The target was ferroxidase from Saccharomycetales: MGSMMSTRFESIASSTTGQNIPESVLNLKQDDYRRLADDTLELISTDLEDFFEDKNILDADVENSAGILTINTTKGIYVINKQPPNKQLWLSSPLSGPKRFDYLDKQWKCMRNNRKLYDILKEEVNQIFGDFQFSEEF

The starting binder was a nanobody, numbered sequentially along its chain: QVQLQESGGGLVQAGGSLRLSCAASGSISRILAAGWYRQAPGKEREFVAAITSSGRTIYADSVKGRFTISRDNAKNTVYLQMNSLKPEDTAVYYCAVVVDRSSIERYWGQGTQVTVSS

Co-folded model of the target and the binder:
Amino acid sequence: MGSMMSTRFESIASSTTGQNIPESVLNLKQDDYRRLADDTLELISTDLEDFFEDKNILDADVENSAGILTINTTKGIYVINKQPPNKQLWLSSPLSGPKRFDYLDKQWKCMRNNRKLYDILKEEVNQIFGDFQFSEEF
Amino acid sequence: QVQLQESGGGLVQAGGSLRLSCAASGSISRILAAGWYRQAPGKEREFVAAITSSGRTIYADSVKGRFTISRDNAKNTVYLQMNSLKPEDTAVYYCAVVVDRSSIERYWGQGTQVTVSS
């Protein structure tokens, strides 16, 4: 259980054999991952659709299709997509850059700094639009 | 490495048309989402149009009915057809693309000038 130099984490996407996957990720079954990931993307999409409608925001949009969630904003395009081989969600943020999340302790947590996807999105959506809350934590 | 090549800008008289192109090259699987933004002198960059991975399009009110965003997935290229141009459309136009390659990556073009004379 030696301390790994950080170089191995950058190759996770190219090394999809499962041999470098943390044990907590190995315990999550693919069917459970799919359901949890799909539920998370649908929750984000629904909450943002309701928010844009409630605030009459006309220059933004959210779409959840085929495991890819896109959010169009005046600051750029967000993408959140499933990565089934790693049992992750990946975020491309126009404000904070790319982040990858494992499902740990019933939450999607960034592998680099343990920040929650929930917190990052809430903070950034509020930075762009203000006055936003998700209906649930994730 | 992904590179964006923007083209199609220039000087045009009011009522005229231009077609902007934004071609992504390099090792990419596909463009997941793309958009066009513009910035006039002394103003903040503003949204013009976007197209999603499913092909759904979104436009700013000021360009609806005049501009059409489209994409050619085989060429990894995004287009903005601009018709019925007005002096108010004068700006530097930027494409923004989100691509899928070894990871999901975001790129902005360097901008192309569109000038509409009255």

All structures and binding effects described here, however plausible, were computed rather than measured.

The first variant carried R106W in the binder's CDR3, where arginine hydrogen-bonded to target S92 and the backbone of I77 and rested against P94. The substitution was predicted to be severely damaging, and no reliable pose emerged. The rigid indole was probably too bulky for the site.

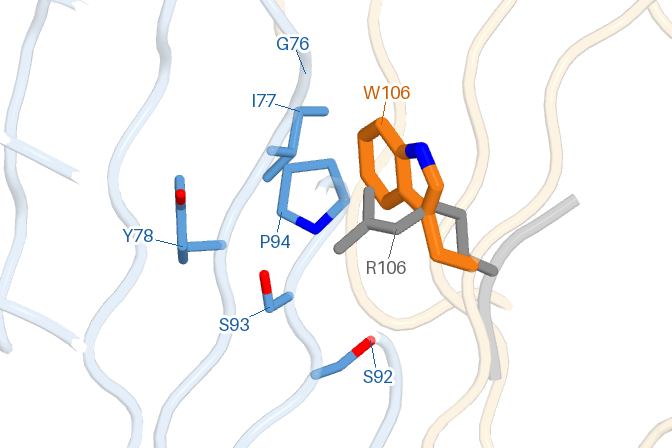
R106W beside target I77, S92 and P94, with the old side chain gray, the new one orange and target residues blue. These views use one predicted model apiece and draw its polar contacts as dashes; only those that persist from model to model count as bonds in the text.

V98I altered a CDR3 valine that lay against target I77 and V79. It was predicted to be tolerated but offered no gain, so valine stayed. Isoleucine touched the same pair, suggesting that this hydrophobic patch had room for an extra carbon but little use for it.

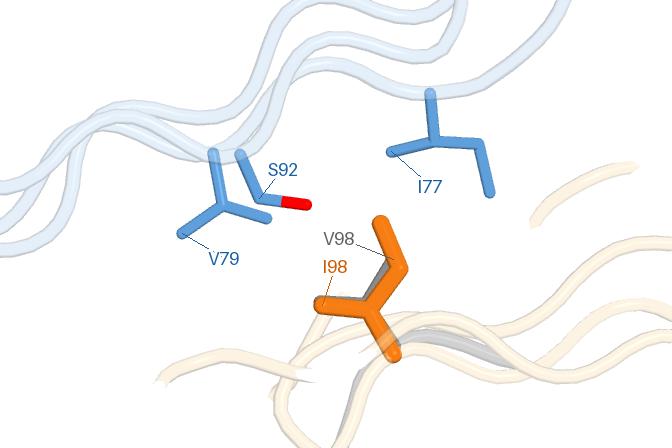
V98I beside target I77, V79 and S92.

In CDR2, I58H replaced an isoleucine that contacted target D61 and N72. The variant outperformed the starting design in silico and was carried forward. Histidine hydrogen-bonded to the backbone of target L58 and A60, while binder T52 and I104 gained contacts with target T70 and W90, respectively. A polar ring probably suited this exposed backbone better than a hydrocarbon did.

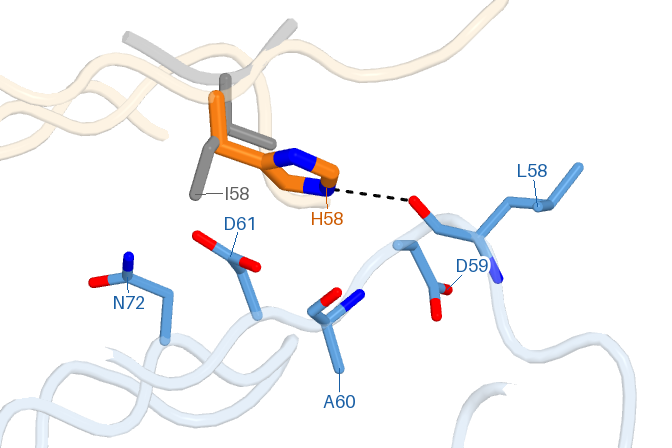
I58H with target L58, A60, D61 and N72.

S54D/R56S changed a CDR2 serine that hydrogen-bonded to target E63 and an arginine that formed a salt bridge with target D61. The pair greatly underperformed the best design so far in silico. Binder D54 bonded to target S65 instead, S56 only grazed target E63, and contacts elsewhere were rearranged. Adding negative charge and removing positive charge beside two carboxylates was probably unfavorable, although the two effects could not be separated.

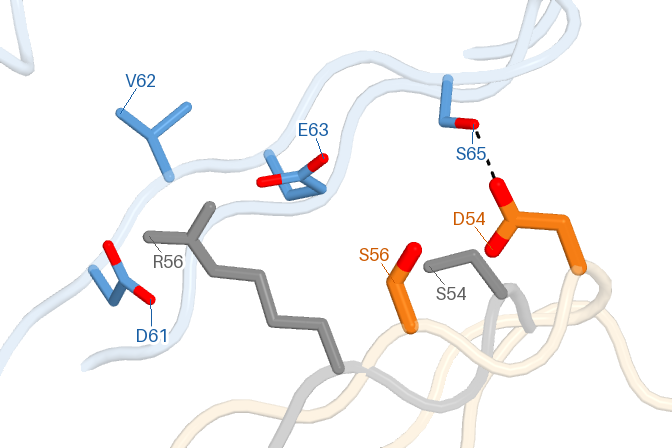
S54D/R56S near target D61, E63 and S65.

S53Q/S103G replaced two loosely engaged serines, the first in CDR2 near target I68, the second in CDR3 near target W90 and R100. The combination was predicted to be advantageous, and both substitutions were kept. Glutamine settled against I68, whereas glycine scarcely reached W90. The added packing or a more flexible CDR3 may have helped, but neither substitution was tested alone.

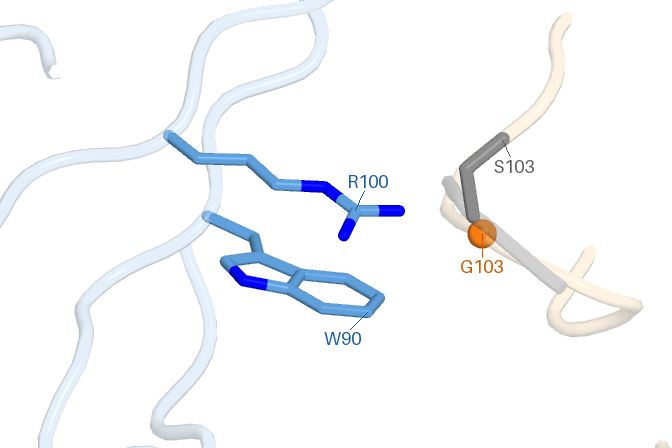
S103G near target W90 and R100.

E105D shortened a CDR3 glutamate that had no persistent partner on the target. The variant underperformed in silico and was dropped. Aspartate found no partner either, and binder Y37 lost its hydrogen bond to the backbone of target T73. The local contacts did not explain this apparently indirect effect.

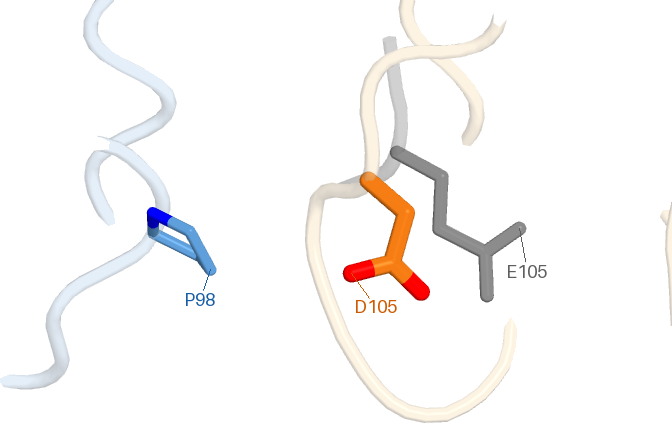
E105D with target P98.

In CDR1, A33L enlarged an alanine that sat against target I77. This was predicted to be highly damaging, and the binder could no longer be placed with confidence. A space that fitted a methyl group probably could not accept leucine.

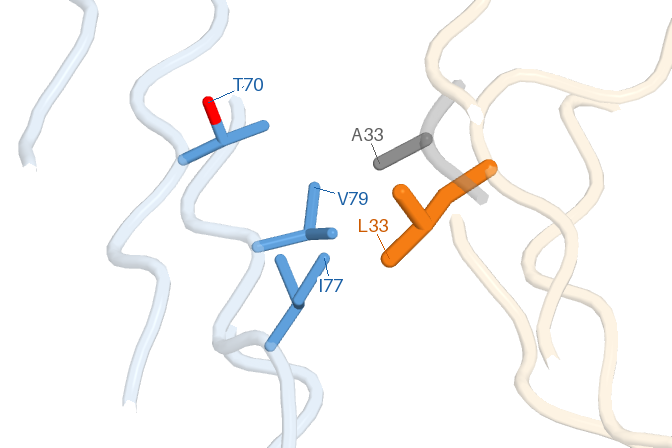
A33L beside target T70, I77 and V79.

I104D put a charge in place of a CDR3 isoleucine nestled among target V79, N81, W90 and S92. It underperformed the best design so far in silico. Aspartate still touched W90 and bonded to S92 through its own backbone, but lost V79 and N81. Reduced packing and the cost of drawing a carboxylate out of water were the likely causes.

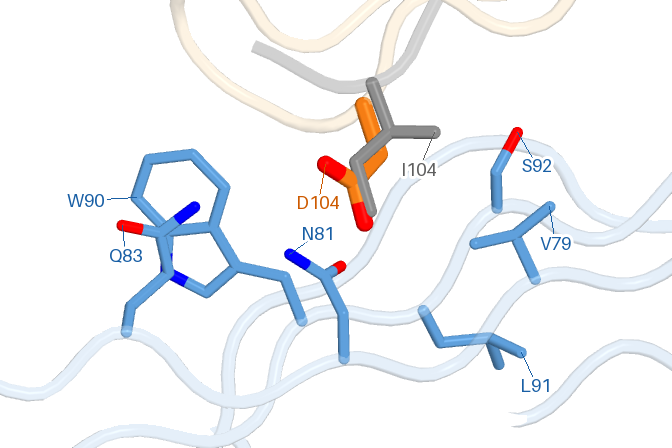
I104D among target V79, N81, W90 and S92.

H58Q exchanged the histidine that bonded to the backbone of target L58 and A60. The substitution was predicted to be damaging. Glutamine still lay against target A60 and D61 and bonded to L58, but lost the bond to A60, suggesting that a flexible amide reproduced only part of the ring's geometry.

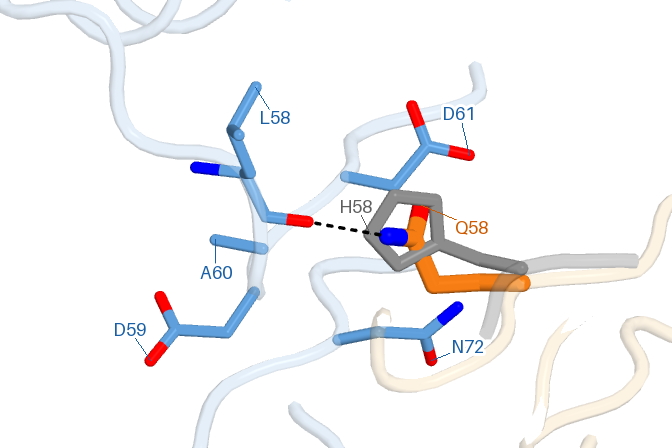
H58Q with target L58, A60 and D61.

Q53N trimmed the glutamine resting on target I68. The variant performed about equally in silico, and glutamine was retained. Asparagine also reached I68, so the exact length of the side chain seemed unimportant.

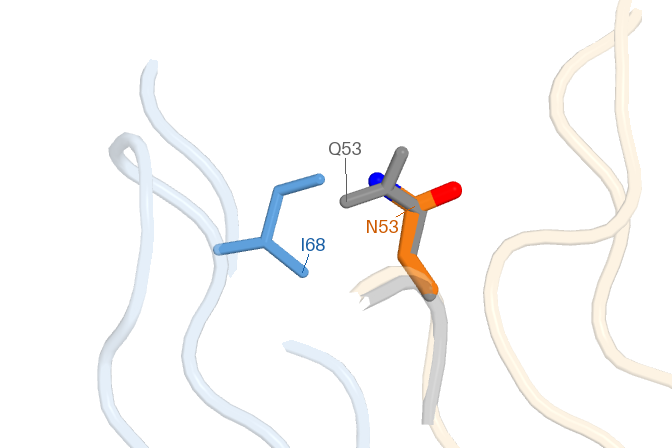
Q53N beside target I68.

R56K changed the arginine that paired with target D61 and leaned on E63. It was predicted to be damaging. Lysine preserved both interactions, so the contacts gave no clear explanation. Arginine's broad, flat guanidinium group may have matched the acidic surface better than a compact ammonium group.

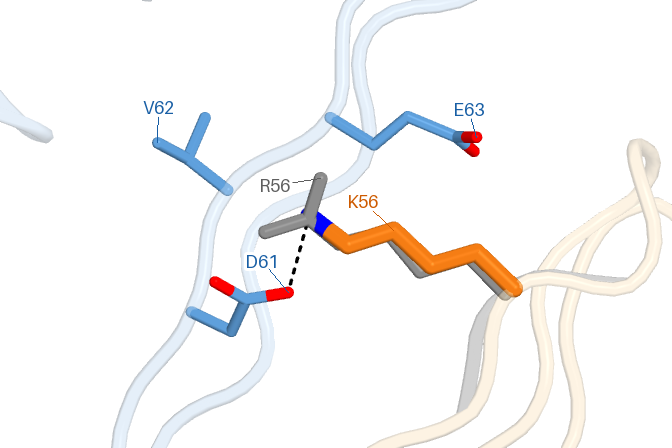
R56K near target D61, V62 and E63.

R56N placed a neutral amide at the same position, where arginine still bridged to target D61. This variant also underperformed in silico. Asparagine touched and hydrogen-bonded to target E63, which apparently did not compensate for arginine's charge and reach.

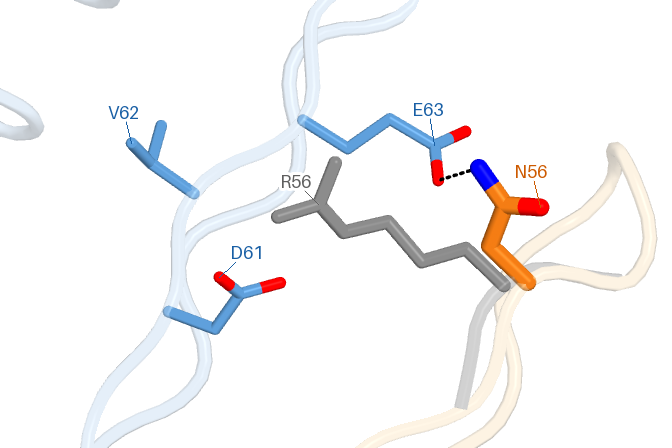
R56N near target D61, V62 and E63.

S102T added a methyl group to a CDR3 serine that only brushed target W90 and R100. It was predicted to be tolerated, without benefit, and was not adopted. Threonine bonded to R100 through its own backbone, an interaction that probably owed little to the side chain.

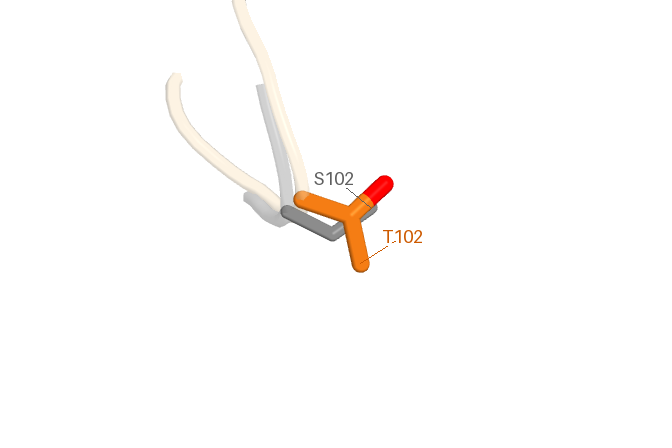
S102T, with no target residue close enough to be drawn.

H58R introduced a long cation in place of the histidine bonded to the backbone of target L58 and A60. The variant underperformed by a wide margin in silico. Arginine gained a salt bridge with target D61 but gave up the bond to L58, and binder T52, Q53 and R56 lost their packing against target T70, I68 and E63, respectively. Accommodating it probably disturbed CDR2 more than the new ion pair could repay.

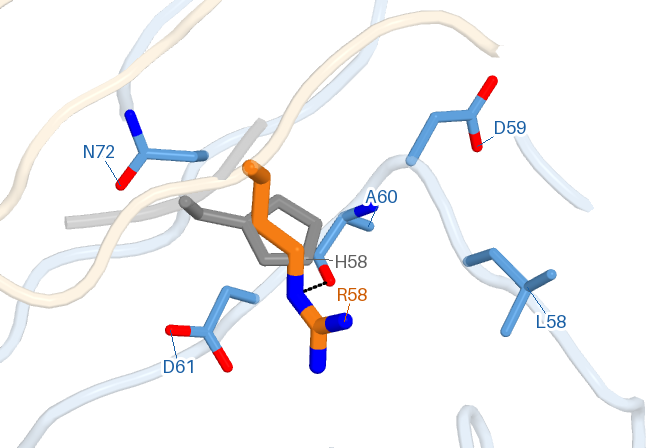
H58R with target L58, A60 and D61.

R56H/H58M replaced both the arginine paired with target D61 and the histidine bonded to the adjacent target backbone. The combination was predicted to be damaging. Binder H56 made a hydrogen bond to D61 in place of the salt bridge, and methionine touched target A60, D61 and N72 without hydrogen bonding. Either loss could have contributed.

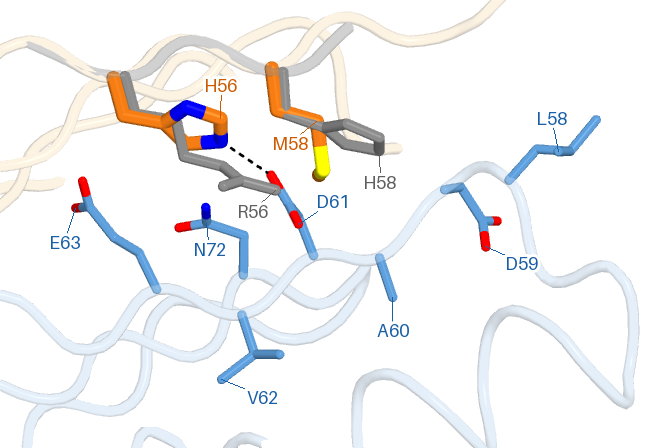
R56H/H58M near target L58, A60, D61, E63 and N72.

R106G removed the CDR3 side chain that hydrogen-bonded to target I77, S92 and S93, largely through their backbones, and rested against P94. The variant outperformed the best design so far in silico and replaced it. Glycine's backbone bonded to target S92 and to the backbone of F9. Binder Y37 gained a bond to the backbone of target G76 and I104 reached target L91, although binder A33 lost contact with target I77. Removing bulk probably let the main chains approach, consistent with the earlier result for tryptophan.

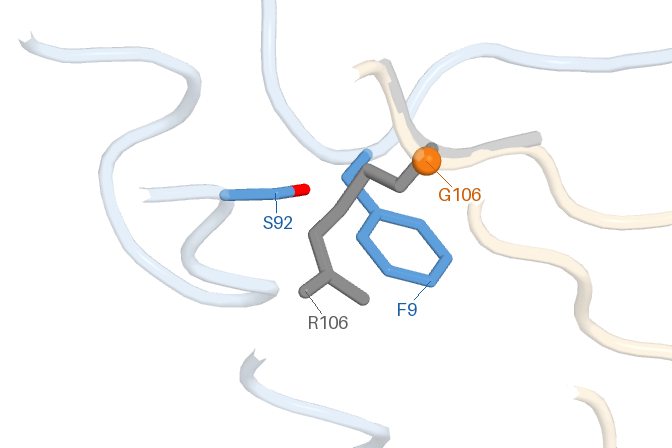
R106G near target F9 and S92, with the old binder laid onto the new pose.

L32A/Y107D changed a CDR1 leucine touching target V79 and a CDR3 tyrosine that lay against and hydrogen-bonded to target R8. The pair was predicted to be severely damaging and was discarded. Neither new residue held a lasting contact, and the binder shifted, losing its packing against target I68 and T70. Both larger side chains may have steadied the pose, although their separate contributions remained unknown.

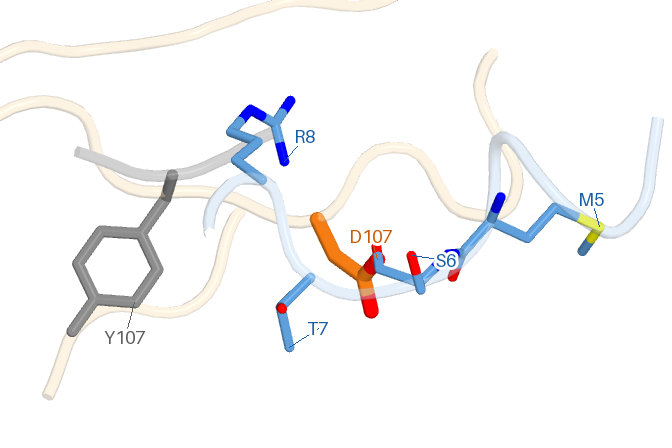
Y107D near target M5, S6, T7 and R8, with the old binder laid onto the new pose.

The best design overall carried S53Q/I58H/S103G/R106G and greatly outperformed the starting design in silico, with a confidently predicted interface: QVQLQESGGGLVQAGGSLRLSCAASGSISRILAAGWYRQAPGKEREFVAAITQSGRTHYADSVKGRFTISRDNAKNTVYLQMNSLKPEDTAVYYCAVVVDRSGIEGYWGQGTQVTVSS

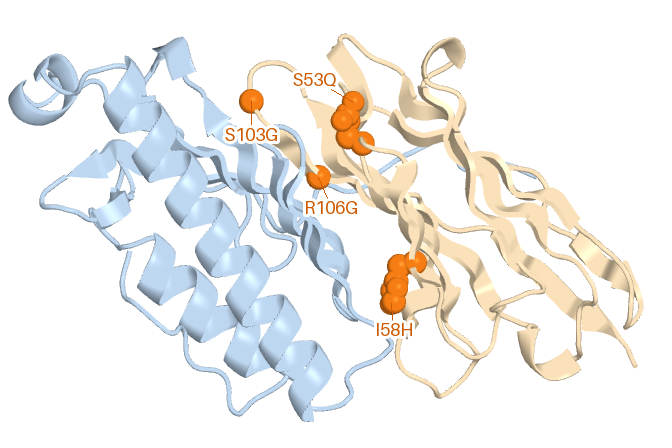
The final complex, with the target pale blue, the binder pale orange and side chains that differ from the start as orange spheres.

Along the target's acidic strand, the predictions favored a precisely shaped polar CDR2. Binder R56 paired with target D61, T52 and S54 hydrogen-bonded to target E63, and H58 engaged the backbone of target L58 and A60. Either glutamine or asparagine at binder position 53 could cover target I68. Around target I77, V79 and W90, the favored design presented nonpolar side chains: L32, valine or isoleucine at 98, and I104. It kept alanine at 33 and used glycine at 106, whose backbone met target F9. In that model, binder E105 and Y107 held target R8, while framework residues Y37 and W108 bonded to the target's backbone.

The predictions disfavored bulky replacements at binder positions 33 and 106, aspartate at 104 or 105, a more acidic CDR2, and the joint loss of L32 and Y107. They also disfavored every tested replacement of R56 or H58, even those that kept or added a salt bridge, suggesting that complementary charge helped only when the shape also fitted.